The starting design is a nanobody (VHH) that lies sideways against a CAP domain-containing protein from Phytoactinopolyspora halotolerans, using its framework as well as its CDR loops. Every structure and binding outcome here is a computer prediction, not a measurement.

Target sequence: MEDRVVELTNDERRAHGCEDLHVDDRLHQAAQSHSDDMAERNYMSHTSPEGEGPGDRAEAAGYPRWSGENIAMGYTTAEAVVEGWMKSEGHRANILNCESAAIGVGVAEGDDGIYWTQLFGYE

Starting design: EVQLVESGGGLVQAGGSLRLSCAASGSISSISIMGWYRQAPGKQRVVVASIFSGGLTFYSNSVKGRFTISRDNAKNTVYLQMNSLKPEDTAVYYCWLENREYEQYWGQGTQVTVSS

Computed backbone of the complex, before any changes:
Amino acid sequence: MEDRVVELTNDERRAHGCEDLHVDDRLHQAAQSHSDDMAERNYMSHTSPEGEGPGDRAEAAGYPRWSGENIAMGYTTAEAVVEGWMKSEGHRANILNCESAAIGVGVAEGDDGIYWTQLFGYE
Amino acid sequence: EVQLVESGGGLVQAGGSLRLSCAASGSISSISIMGWYRQAPGKQRVVVASIFSGGLTFYSNSVKGRFTISRDNAKNTVYLQMNSLKPEDTAVYYCWLENREYEQYWGQGTQVTVSS
């Protein structure tokens, strides 16, 4: 699931003229933690109920310069979620930001759906 | 500051429909996500549906196919069309938004009661 999201994201980036992103374990840890929390507590937001945002999660994982975050719920395949993000201007902009160099993806299945987090970084 | 005002709740028989509305006032151009949460008696408040400023929507499995979220950007209003209502949908429904600075705002809530 996560690896397929990375592959499809890089496919879209190459079609746009951007370089491939490399997977960073810290960004993966941050993204997976957020997806787990959303699935466990049934919320859909960049910000946890405690007020913790993407930058806080990246910093906690030791990653210094995050560049963007996409989230989703309810999609059941990597193909569907990446297609959905690419049809949304703000989400597409995160994917097609050629200045981003790294990605982490987290996927968590909850009882009300699958939660997805795609976290980008500059390094 | 952003304020959220919900309307459209009420009592309805199972199988019926309701349309919730939520008007946001304040700085509207910074809104990233709008949505609806619900809280049944004795339960946690949980996401029902959300809509991003670009129109991308998300639904919990329990409402997919029955509820439709929409947004009128000119009025800064989010709607929740609730069809095929079930007693399990009984809850206080809260309007919610997150701005581009990751600040969250909540409405006061509106009661929806679905009788069998």

Residues are numbered sequentially along each chain, not by an antibody scheme. The binder's framework residues Tyr37, Val46 and Val47 meet the target loop spanning Asn42 to Met44, while its Ser60 and Asn61 rest on target Asp112. In CDR2, Phe52, Leu56 and Phe58 cover a target patch that includes Met44, Ile71, Met73 and His91. CDR3 lies along target Ser45 to Thr47.

## Variant 1: Y102M

With Y102M in CDR3, predicted binding is weaker than for the starting design, which remains the current lead. Binder Tyr102 rests against target His46, Pro54 and Trp66, and its backbone hydrogen-bonds to Thr47. Methionine keeps only His46 and Pro54, and binder Glu98 loses its bond to the Thr47 backbone. A flexible chain probably covers these rings less well than an aromatic one.

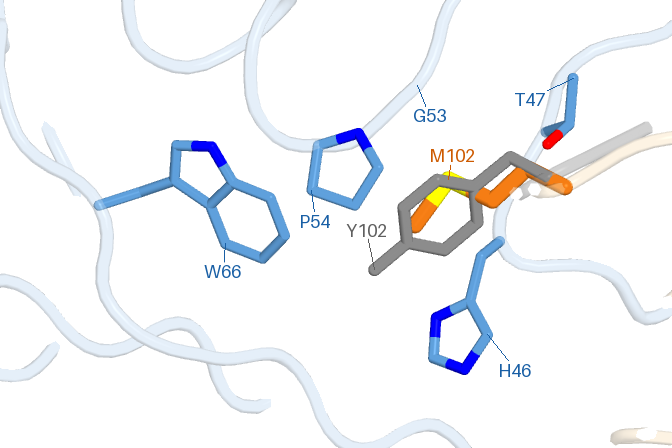
Y102M beside target His46, Pro54 and Trp66, with the old side chain gray, the new one orange and target residues blue. Throughout, dashed lines are the polar contacts of just the one model drawn; the description keeps to bonds found in a majority of the models.

## Variant 2: T57M

T57M in CDR2 leaves predicted binding about the same and is not kept. Threonine only grazes target Tyr75, and methionine finds no lasting partner for its added nonpolar surface.

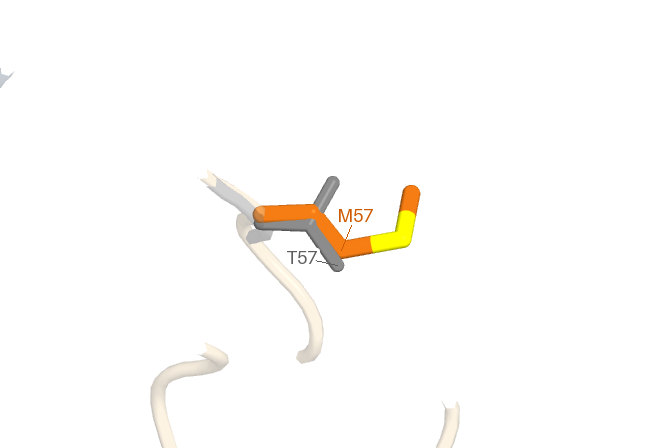
T57M, with no target residue close enough to be drawn.

## Variant 3: Y102W

Y102W is computed to be neutral, so tyrosine stays. Tryptophan lacks the backbone hydrogen bond to target Thr47 but still contacts His46, Pro54 and Trp66. Set beside the methionine result, this suggests that aromatic packing out to Trp66 matters more than that bond.

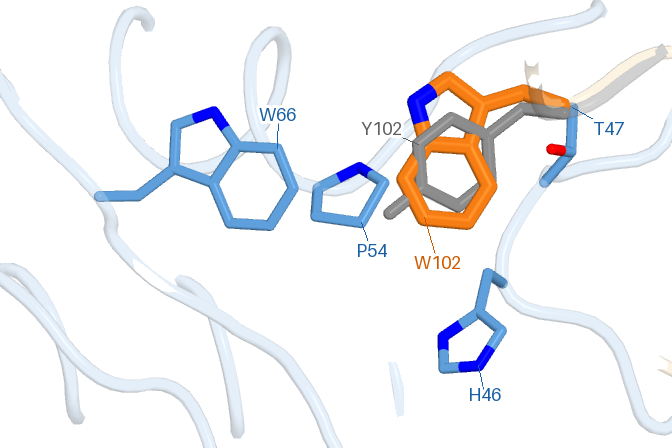
Y102W beside target His46, Thr47, Pro54 and Trp66.

## Variant 4: F58I and Q104N

Pairing F58I in CDR2 with Q104N in CDR3 gives stronger predicted binding, and this variant becomes the current lead. Ile58 keeps phenylalanine's contacts with target Met44, Ala72 and Met73, ceding Tyr75 to binder Leu56. Asn104 gives up glutamine's hydrogen bond to the target Thr47 backbone and only skims Ser45 and Thr47. Binder Val47 also parts from target Met44, and Leu56 from target Ser88. Repacking around CDR2 may explain the gain, but neither mutation can be credited alone.

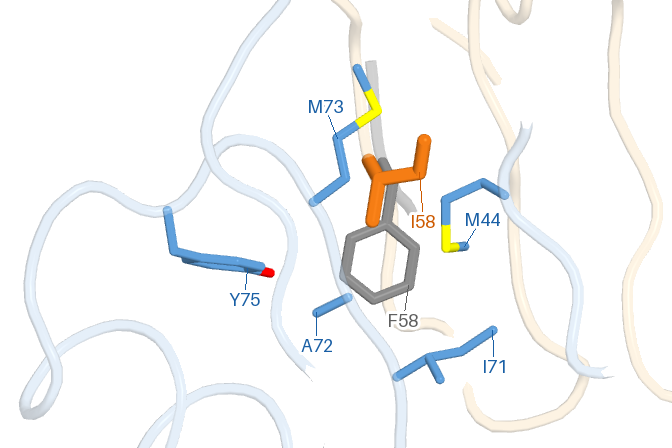
F58I beside target Met44, Ala72, Met73 and Tyr75.

## Variant 5: L56K

L56K in CDR2 is computed to be strongly unfavorable and is dropped. Leucine nestles against target Tyr75, Gly84 and His91, whereas the lysine variant cannot be placed reliably on the target. Burying a charge among these residues is a plausible cost.

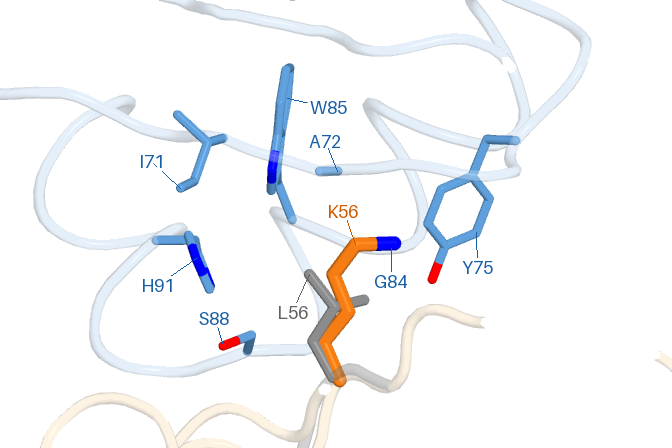
L56K laid onto the earlier design's pose, near target Tyr75, Gly84 and His91.

## Variant 6: L56I

L56I makes predicted binding much weaker, and leucine stays. No trustworthy complex emerges, although isoleucine matches leucine in size and hydrophobicity. Its branch sits closer to the backbone, so shape may govern the fit against target Tyr75, Gly84 and His91.

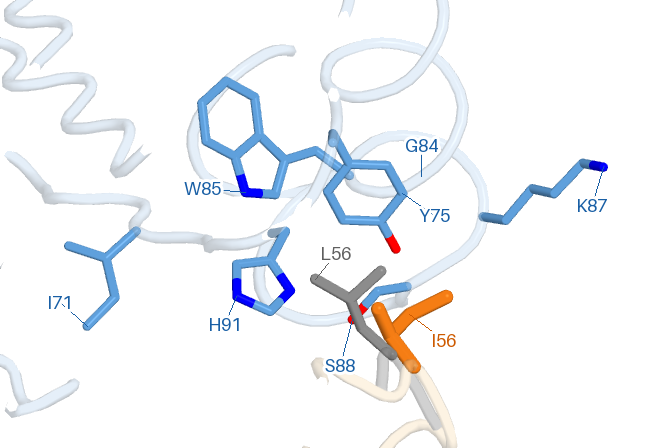
L56I laid onto the earlier design's pose, near target Tyr75, Gly84 and His91.

## Variant 7: I33F

With I33F in CDR1, predicted binding is far weaker, and the current lead stands. Isoleucine hardly reaches target His46, while phenylalanine presses on both His46 and Ile71. However, binder Phe52 loses target Ile71, binder Trp96 loses Ser45, and binder Glu98 loses its bond to the Thr47 backbone. The ring seems to gain its contacts by crowding its neighbors.

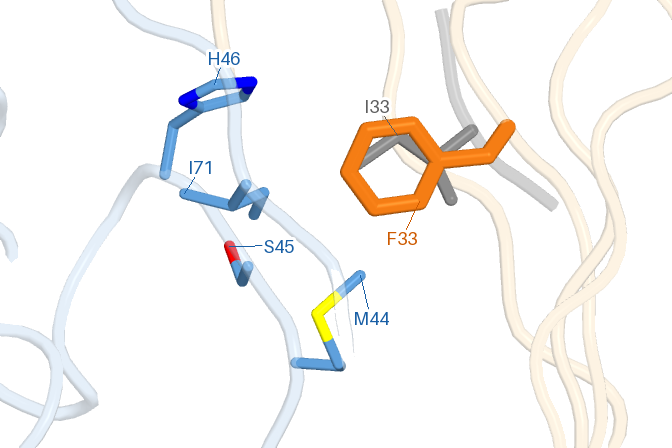
I33F beside target Met44, Ser45, His46 and Ile71.

## Variant 8: L56R and I58L

L56R and I58L together are computed to be highly unfavorable, and neither is kept. The original CDR2 pair covers the target from Met44 and Met73 across to Gly84 and His91. The variant has no dependable pose, so contacts cannot separate the effect of the new charge from that of the altered branching.

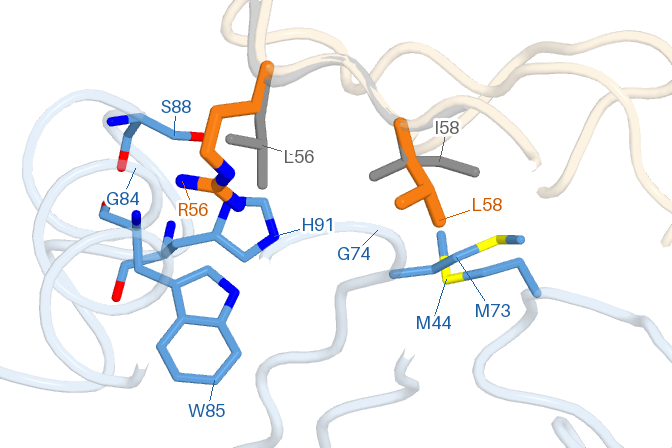
L56R and I58L laid onto the earlier design's pose, near target Met44, Met73, Gly84 and His91.

## Variant 9: W96L and Y102V

The CDR3 mutations W96L and Y102V weaken predicted binding and are set aside. Leu96 loses tryptophan's contact with target Ser45. Val102 stays against target His46 and Thr47, backbone bond intact, but falls short of Pro54 and Trp66. Binder Glu98 trades its bonds to Thr47 for packing against Ser45. The result fits a preference for a ring at 102, though either mutation could contribute.

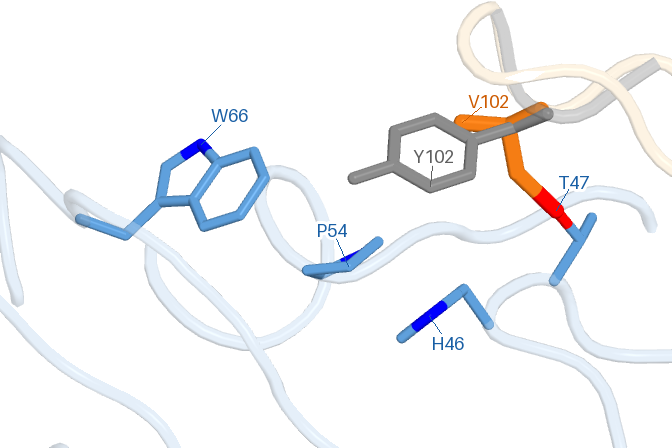
Y102V beside target His46, Thr47, Pro54 and Trp66.

## Variant 10: I33Q

I33Q is computed to be favorable and joins F58I and Q104N in the current lead. Where isoleucine merely brushes target His46, glutamine hydrogen-bonds to the Met44 backbone. Binder Glu98 settles against target Ser45 and releases its bonds to Thr47. A slender polar side chain appears to suit this exposed backbone better than either isoleucine or a bulky ring.

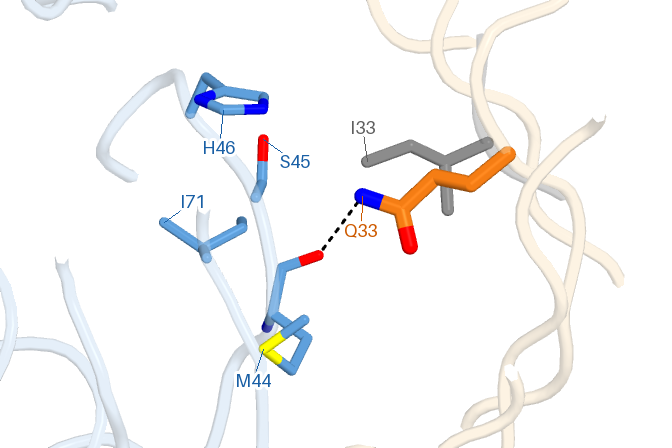
I33Q beside target Met44, Ser45, His46 and Ile71.

## Variant 11: F52L

After F52L in CDR2, predicted binding is much weaker, so phenylalanine is retained. Its ring bridges target Met44 and His91, while leucine reaches only His91. Binder Leu56 also loses His91, and a backbone bond that binder Thr57 makes to target Tyr75 in the current lead disappears. A new backbone bond from binder Ser53 to target Ser88 does not compensate. The ring probably helps seat the whole loop.

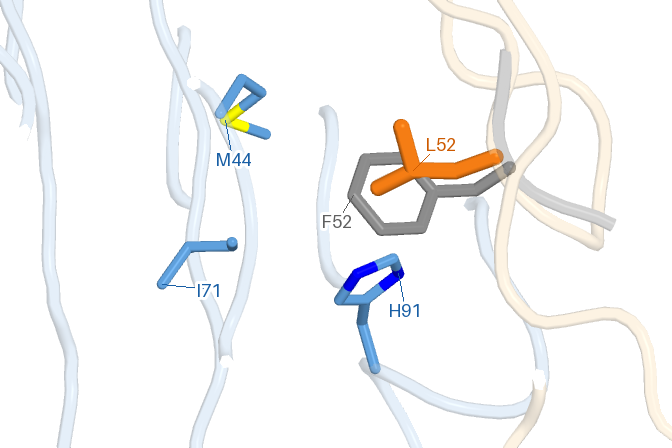
F52L beside target Met44, Ile71 and His91.

## Variant 12: Y59M

Y59M in CDR2 makes little difference to predicted binding and is not adopted. Tyrosine has only glancing contact with target Met73, Gly74 and Asp112, and methionine with the first two, so neither seems to contribute much.

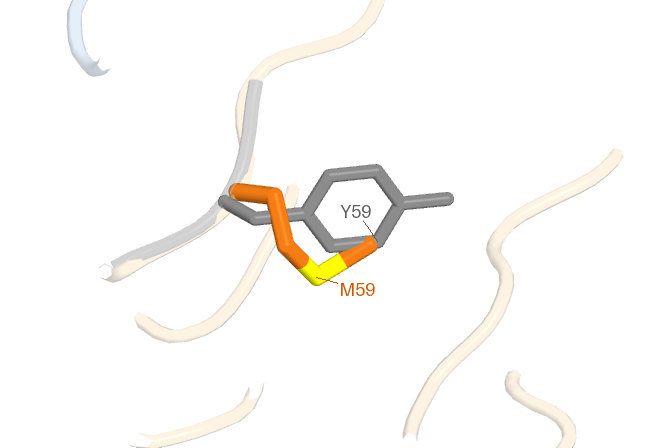
Y59M, with no target residue near enough to be drawn.

## Variant 13: I28V

With I28V in CDR1, predicted binding is essentially unchanged, and the current lead stays as it is. Neither side chain makes sustained contact with the target.

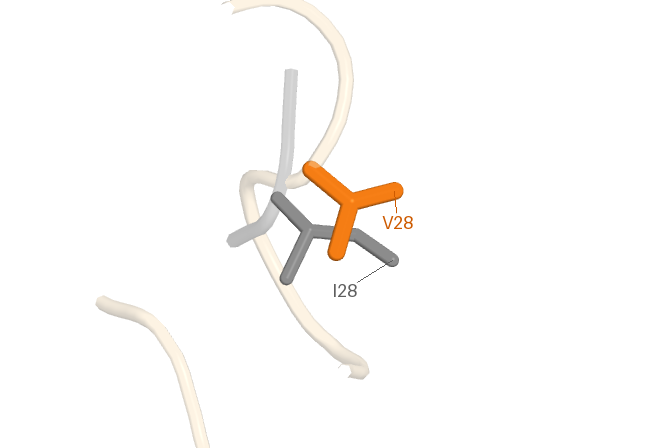
I28V, with no target residue within drawing range.

## Variant 14: W96Q

W96Q in CDR3 strengthens predicted binding and is carried forward. Tryptophan leans on target Ser45, whereas glutamine only grazes Met44, and binder Val47 regains its packing against Met44. Glutamine's own contacts do not explain the gain. A smaller, polar residue may let the framework settle more closely on the target loop.

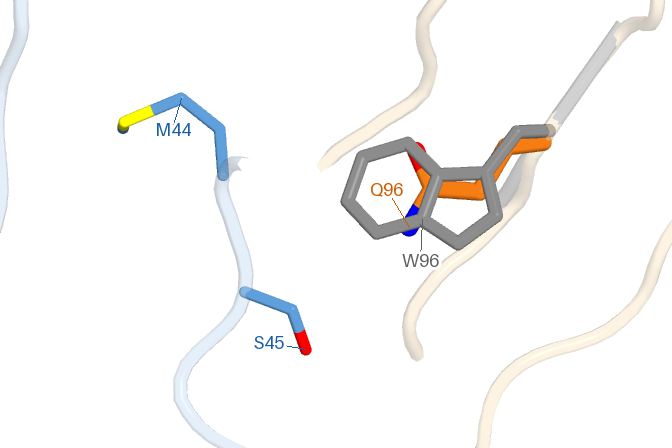
W96Q beside target Met44 and Ser45.

## Variant 15: T57I and E98R

Combining T57I in CDR2 with E98R in CDR3 is computed to be very unfavorable, and both are discarded. In the current lead, the Thr57 backbone bonds to target Tyr75, and Glu98 bonds to target Ser45 and the His46 backbone. The variant yields no reliable complex. Replacing a hydrogen-bond acceptor with a longer, positive donor at 98 could disrupt this network, but T57I cannot be ruled out.

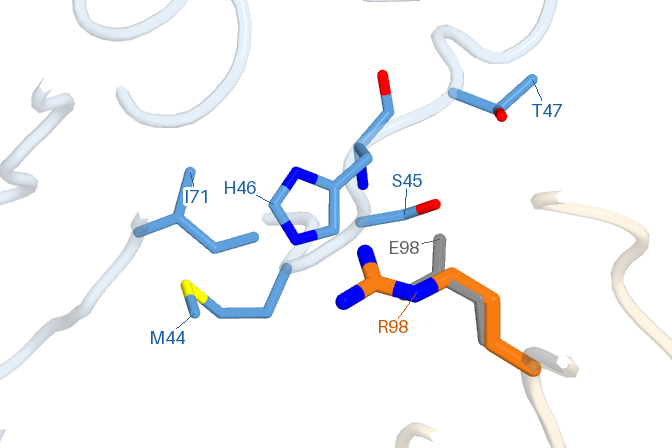
E98R laid onto the earlier design's pose, near target Ser45, His46 and Thr47.

## Variant 16: L56R

L56R alone leaves predicted binding far weaker and is rejected. Leucine's fit against target Tyr75, Gly84 and His91 gives way to an uncertain pose. As with lysine, a long charged side chain seems ill suited here, and the loss does not require I58L.

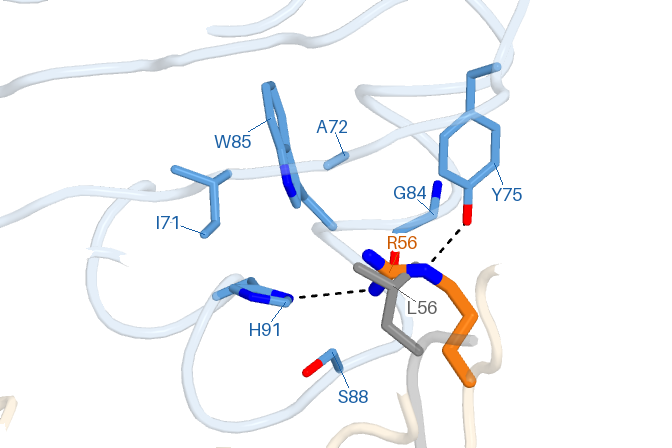
L56R near target Tyr75, Gly84, Trp85 and His91.

## Variant 17: G55Y and L56G

With G55Y and L56G in CDR2, predicted binding is weaker, and neither is kept. Tyr55 lies against target Lys87 and Ser88, where glycine scarcely meets Ser88, but Gly56 loses all of leucine's contacts. Binder Val47, Phe52 and Thr57 also lose their links to target Met44, Ile71 and Tyr75, respectively. The added ring apparently cannot stand in for the missing leucine.

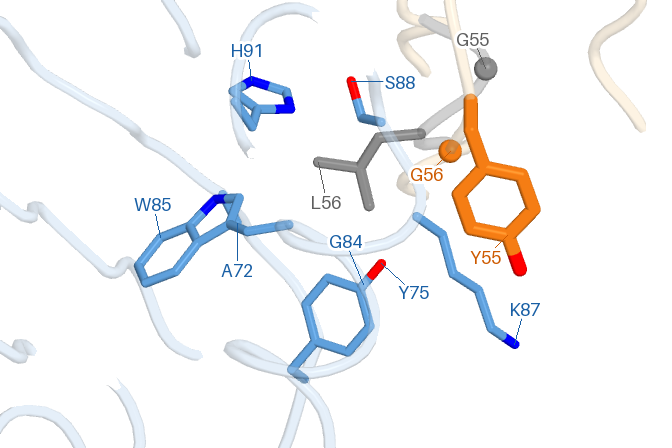
G55Y and L56G beside target Tyr75, Gly84, Lys87, Ser88 and His91.

## The final design

The best design carries I33Q, F58I, W96Q and Q104N. Its interface is modelled with confidence, and its predicted binding is much stronger than that of the starting design.

Final sequence: EVQLVESGGGLVQAGGSLRLSCAASGSISSISQMGWYRQAPGKQRVVVASIFSGGLTIYSNSVKGRFTISRDNAKNTVYLQMNSLKPEDTAVYYCQLENREYENYWGQGTQVTVSS

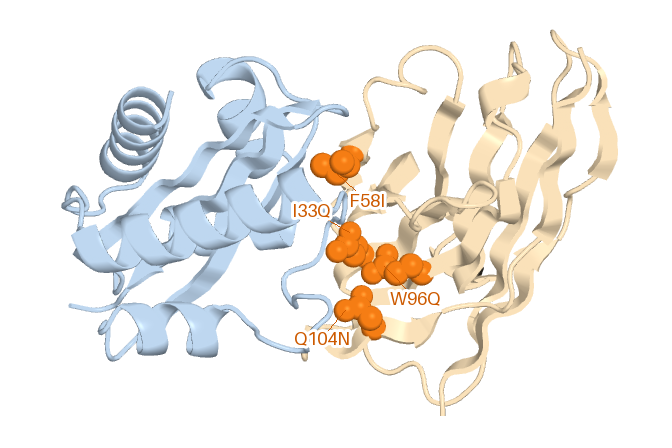
The whole final complex, with the target pale blue, the binder pale orange and side chains that differ from the start as orange spheres.

## What this target wants

The predictions favor a precisely shaped hydrophobic CDR2: an aromatic ring at 52 spanning target Met44 and His91, leucine at 56 against Tyr75, Gly84 and His91, and a nonpolar residue such as isoleucine at 58. Binder position 102 does best with tyrosine or tryptophan, which reach target Pro54 and Trp66.

Along target Met44 to Thr47, they favor polar side chains. Binder Gln33, Glu98 and Asn104 all hydrogen-bond to this stretch in the final model, and glutamine is preferred to tryptophan at 96. The framework supplies further contacts, untested by mutation: Tyr37, Val46 and Val47 on target Asn42 to Met44, Ser60 to Ser62 on Asp112, and Lys64 on Gly74.

The predictions argue against positive charge or a β-branched isoleucine at binder position 56, a bulky ring at 33, loss of the rings at 52 and 102, and possibly charge reversal at 98. The lone substitutions tried at 28, 57 and 59, where side chains have little contact with the target, offer no computed benefit.